Biochemist: The target is a nuclear transport factor 2 family protein from Actinomycetes.

Target sequence: MPHLSIDDVLTRRRDLTLNRDADGLAELYAPDAVIEMPFAGPPGSPMRLTGREAIRAYTRKVVESPVRVKRYEVAACHWTDDPEVVVLEMRAEVTPNAVGHSITATSIQVLRIKDGQIVLFRDYANPRIQDELAAQQ

Starting binder: SYSGLPEEKRARIAALENQFMNFYHGLRWKYYQEDPGGDPEIKAEMDAEILARVKEYDEAVDRVLQ

All structures and binding changes here are computed predictions, not laboratory measurements.

The first candidate is Y24→F in the binder. How does it fare?

Structural biologist: Y24, on helix 1, hydrogen-bonds to target S65 and rests against V67. The mutation is predicted to be strongly deleterious, leaving no reliable binding pose. Phenylalanine lacks only the hydroxyl, so that hydrogen bond probably anchors the helix.

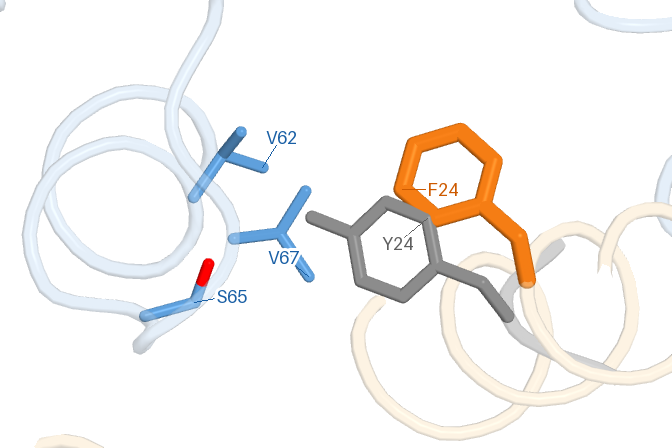
Y24→F overlaid on the baseline pose, with the old side chain gray, the new one orange and target V62, S65 and V67 blue. The close-ups each come from a single predicted structure, whose polar contacts are dashed; only those that persist from model to model count as bonds in the text.

Biochemist: What about A11→Y/E17→M, both on helix 1?

Structural biologist: A11 has no consistent target contact, while E17 lies against target I103. The pair is predicted to be deleterious. No trustworthy pose emerges, and either mutation could be responsible.

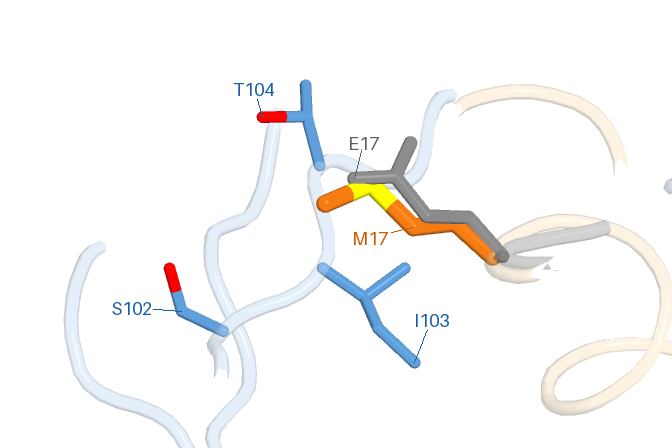
E17→M overlaid on the baseline pose beside target S102, I103 and T104.

Biochemist: And N18→Q, one position along?

Structural biologist: N18 only grazes target R128. The prediction is neutral, so the baseline stays. Glutamine brushes target N126 instead, apparently trading one marginal contact for another.

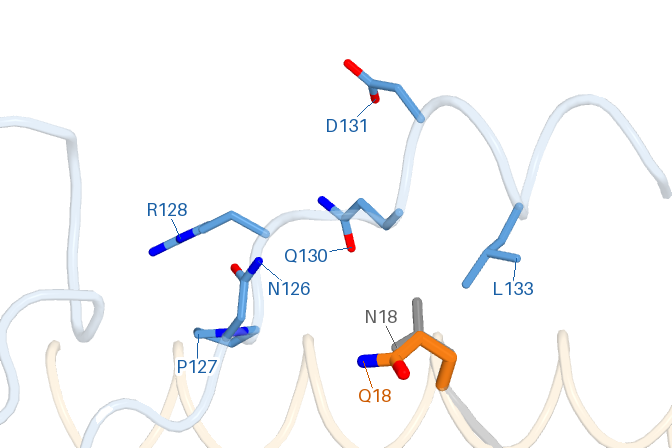
N18→Q near target N126, P127 and R128.

Biochemist: What does I50→F do on helix 2?

Structural biologist: I50 sits against P66 in a target loop. Phenylalanine is predicted to be severely deleterious, and the binder cannot be placed with confidence. The rigid ring may be too bulky for the space beside the proline.

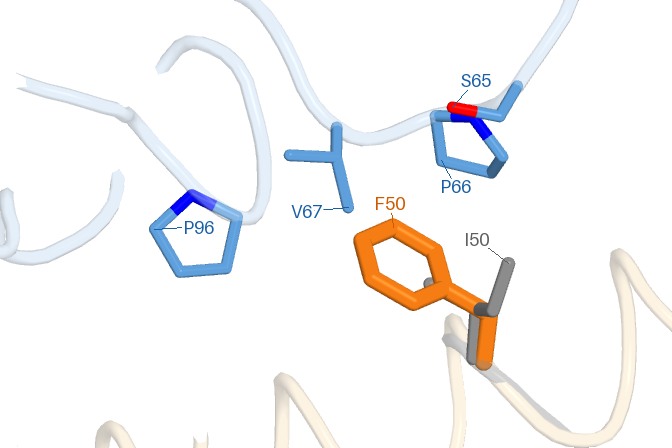
I50→F overlaid on the baseline pose with target S65, P66, V67 and P96.

Biochemist: How about Y31→W/G38→N?

Structural biologist: Y31 on helix 1 and G38 in the binder's loop both skim target K61. Together the mutations are predicted to be strongly deleterious, with no dependable pose. A larger ring might crowd the lysine, or the loop might need glycine's flexibility; the effects cannot be separated.

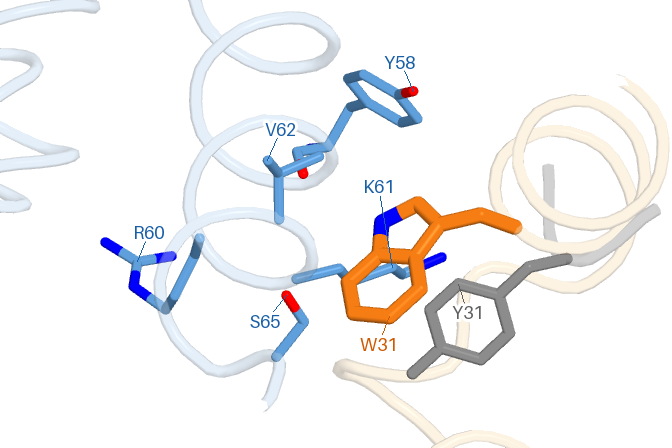
Y31→W overlaid on the baseline pose near target Y58, K61 and V62.

Biochemist: And Y31→N alone?

Structural biologist: Replacing that same lightly engaged tyrosine is predicted to be beneficial, and this candidate becomes the baseline. N31 hydrogen-bonds to target K61. A compact amide probably presents a better-placed acceptor to the lysine.

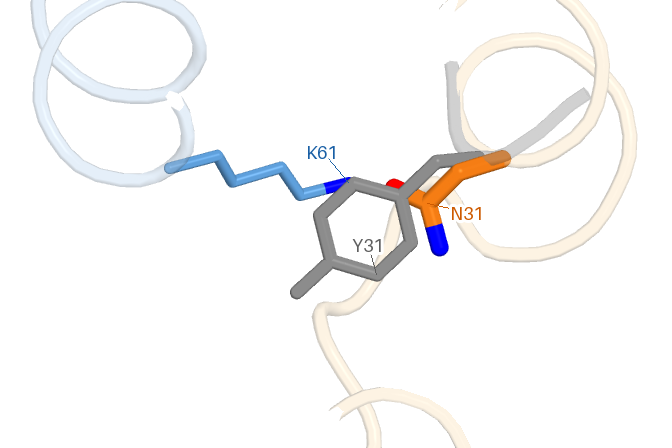
Y31→N beside target K61.

Biochemist: On that baseline, what does N18→D/G38→E give?

Structural biologist: N18 now has no steady partner, and G38 still skims target K61. The combination is predicted to be highly deleterious. With no reliable pose, contacts cannot explain it. Both candidates that replace G38 fare badly, which suggests the loop needs glycine, though neither isolates it.

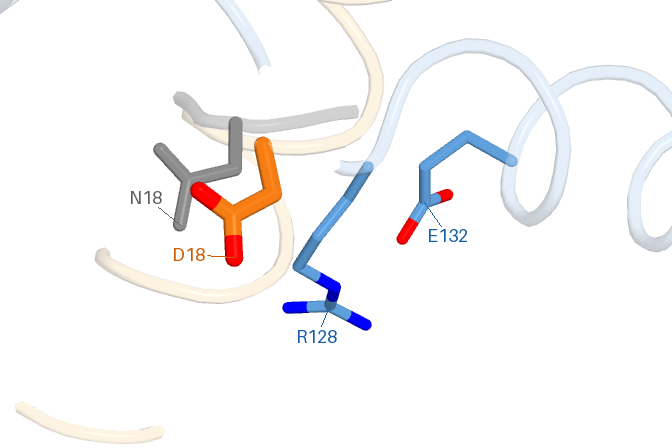
N18→D overlaid on the baseline pose with target R128 and E132.

Biochemist: What about N22→A/V54→A, one on each helix?

Structural biologist: N22 grazes target R128, and V54 rests on target P96 and N97. This pair is predicted to be beneficial and is carried forward. A22 lightly touches target I129, while A54 keeps both of valine's partners. Smaller side chains may let the helices settle closer, but neither mutation can be credited alone.

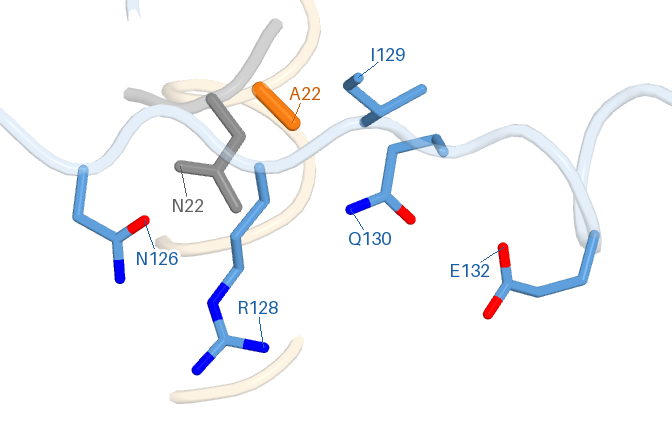
N22→A near target R128, I129 and E132.

Biochemist: How does R28→L compare?

Structural biologist: R28, on helix 1, hydrogen-bonds to the backbone of target K61. Leucine is predicted to be beneficial and joins the baseline. It nestles against Y58, K61 and V62 on a target helix, whose ring and aliphatic carbons probably suit a nonpolar partner. Elsewhere, binder N18 gains a hydrogen bond to target N126, and binder W29 exchanges target G41 and P42 for L49.

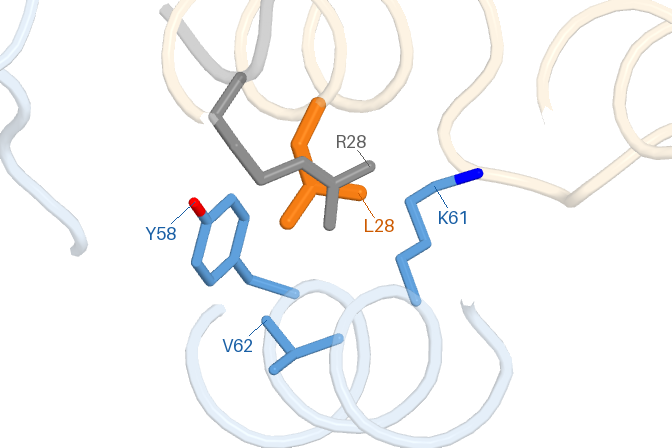
R28→L with target Y58, K61 and V62.

Biochemist: And D47→Q on helix 2?

Structural biologist: D47 lies against target P66. The mutation is predicted to be neutral and is not kept. Glutamine retains that contact and hydrogen-bonds to the backbone of target E64, while binder K43 swaps its own bond to that backbone for a salt bridge with E64. The exchanges may cancel.

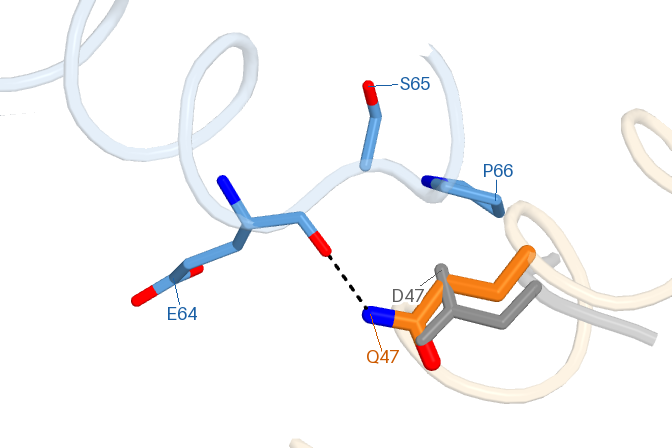
D47→Q beside target E64, S65 and P66.

Biochemist: What happens with K55→A?

Structural biologist: K55, on helix 2, scarcely reaches target N97. A neutral result is predicted, so lysine stays. Alanine is just as peripheral, suggesting that this side chain contributes little.

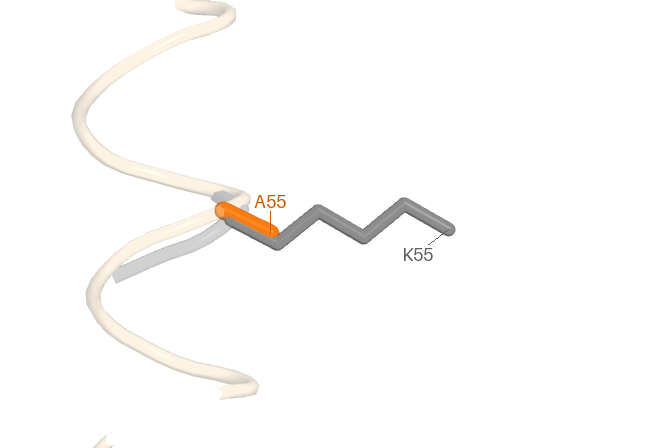
K55→A, with no target residue near enough to draw.

Biochemist: What about L28→W?

Structural biologist: L28 contacts target Y58, K61 and V62. Tryptophan is predicted to be deleterious. It keeps those partners, but binder N18 loses its bond to target N126 and binder Q19 loses target E132, although binder M21 and W29 gain contacts. The large ring probably shifts helix 1.

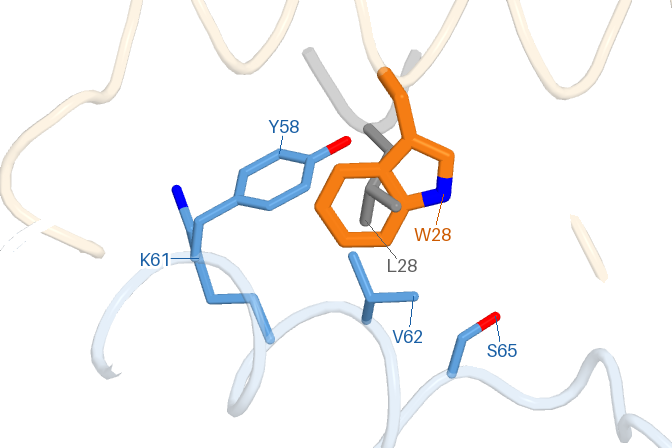
L28→W with target Y58, K61, V62 and S65.

Biochemist: And D47→L?

Structural biologist: This again replaces the aspartate beside target P66, and it is predicted to be strongly deleterious. No convincing pose remains. Since glutamine is tolerated, the position seems to need polarity rather than negative charge, perhaps because the target's loop backbone is so close.

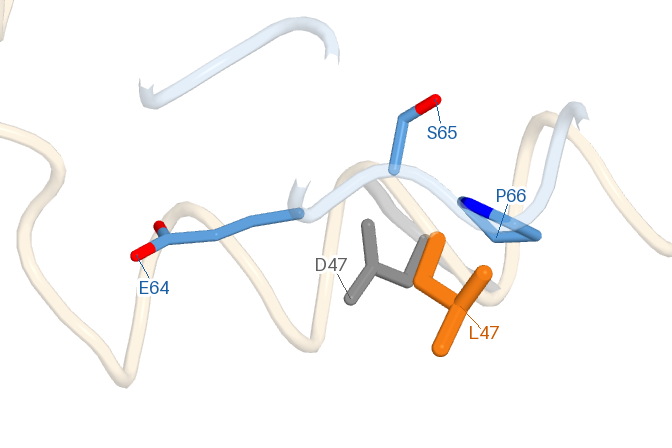
D47→L overlaid on the baseline pose beside target E64, S65 and P66.

Biochemist: How does Q19→K/D62→L fare?

Structural biologist: Q19 on helix 1 touches target E132, and D62 on helix 2 hydrogen-bonds to target H101. The pair is predicted to be neutral and is left out. K19 has no steady contact, despite the prospect of pairing with glutamate. L62 leans on H101, and binder D58 gains a hydrogen bond to that histidine, possibly compensating.

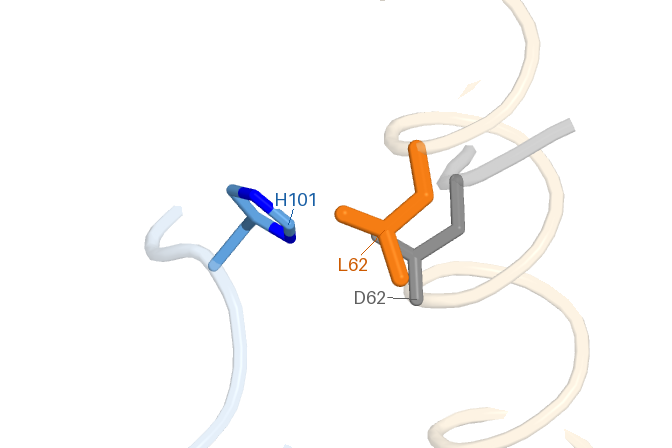
D62→L beside target H101.

Biochemist: What does K55→T do?

Structural biologist: The lysine has only its glancing contact with target N97. Threonine is predicted to be neutral too, leaving the baseline unchanged. It grazes the same residue, as fits a position at the interface's edge.

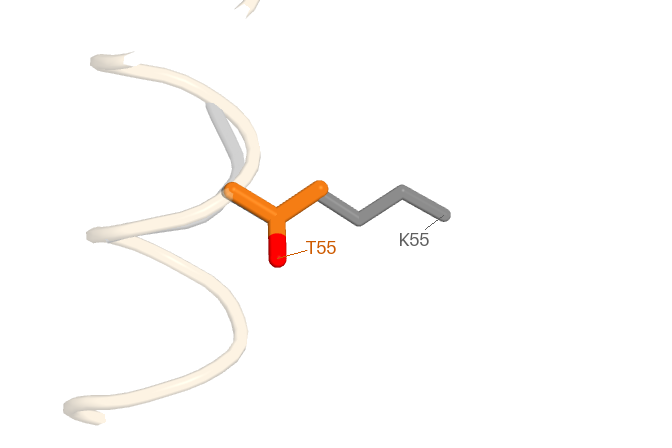
K55→T, with no target residue close enough to show.

Biochemist: And D58→N on helix 2?

Structural biologist: D58 lies against target G100 and H101, hydrogen-bonding to N97 and the H101 backbone. The prediction is neutral, so aspartate remains. Asparagine preserves all of these interactions, suggesting that the charge is dispensable.

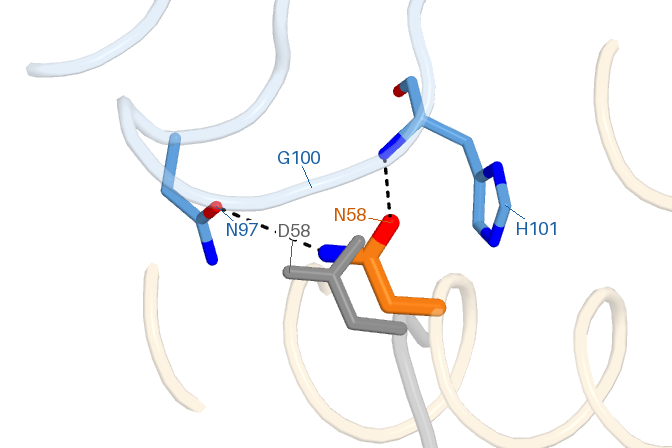
D58→N with target N97, G100 and H101.

Biochemist: What about the longer amide, D58→Q?

Structural biologist: Starting from those same aspartate contacts, this is also predicted to be neutral and is not adopted. Glutamine keeps both hydrogen bonds and the packing, so the target loop apparently accommodates extra length.

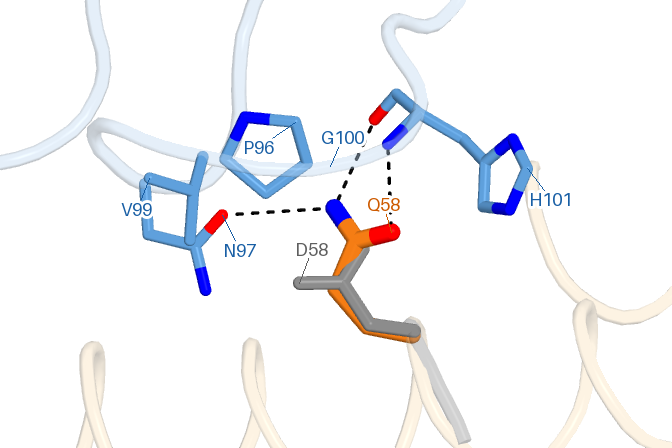
D58→Q near target N97, V99, G100 and H101.

Biochemist: And D58→Y?

Structural biologist: Here a ring replaces the aspartate bridging target N97 and H101. It is predicted to be neutral, and the baseline stands. Tyrosine loses the N97 hydrogen bond, keeps the backbone one and spreads over target P96, N97, G100 and H101. Binder A54, Y57 and V61 give up contacts with that loop, which may offset the added packing.

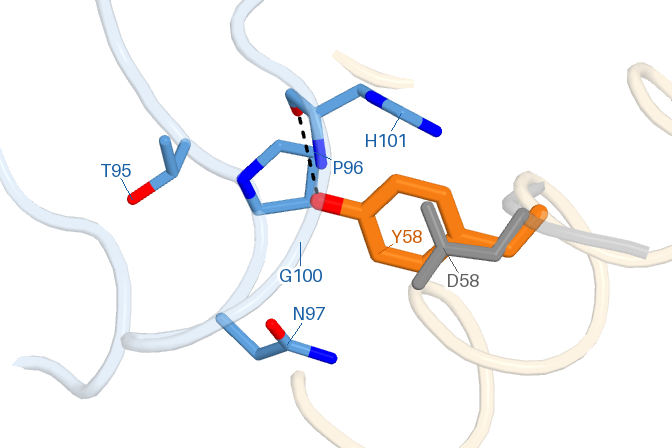
D58→Y with target P96, N97, G100 and H101.

Biochemist: Which candidate is best overall?

Structural biologist: The one carrying N22→A/R28→L/Y31→N/V54→A, whose predicted binding is far better than the starting binder's, with a confidently modelled interface.

Final binder: SYSGLPEEKRARIAALENQFMAFYHGLLWKNYQEDPGGDPEIKAEMDAEILARAKEYDEAVDRVLQ

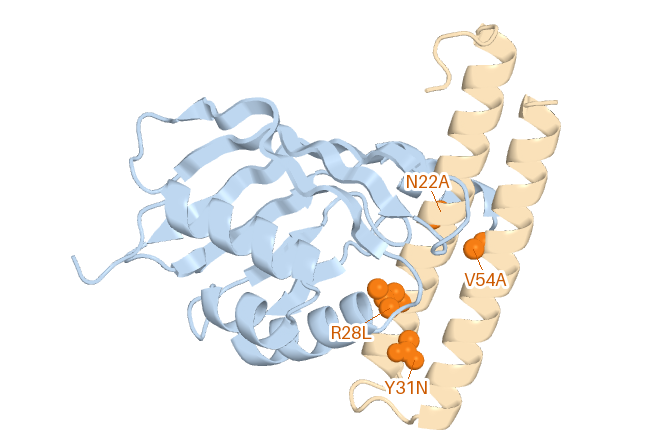
The whole final complex, with the target pale blue, the binder pale orange and side chains that differ from the start as orange spheres.

Biochemist: So what does this target want from a binder?

Structural biologist: The predictions favor a nonpolar center with well-placed hydrogen bonds. On helix 1, F20 and M21 cover target V67, P96, I103 and I129, while W29 and Y32 meet target L49 and Y58, although no candidate varies these four. Binder position 24 favors tyrosine, with its hydroxyl on target S65; 28 favors a medium-sized hydrophobic residue; and 31 favors a small hydrogen-bond acceptor for target K61.

On helix 2, isoleucine at 50 and a polar residue at 47 suit the surface around target P66. Alanines at binder 22 and 54 are favored as a pair, while 55 and 58 tolerate varied side chains. The predictions argue against removing the hydroxyl at 24, placing large rings at 28 or 50, or putting leucine at 47 and, less certainly, against replacing the binder's loop glycine, G38.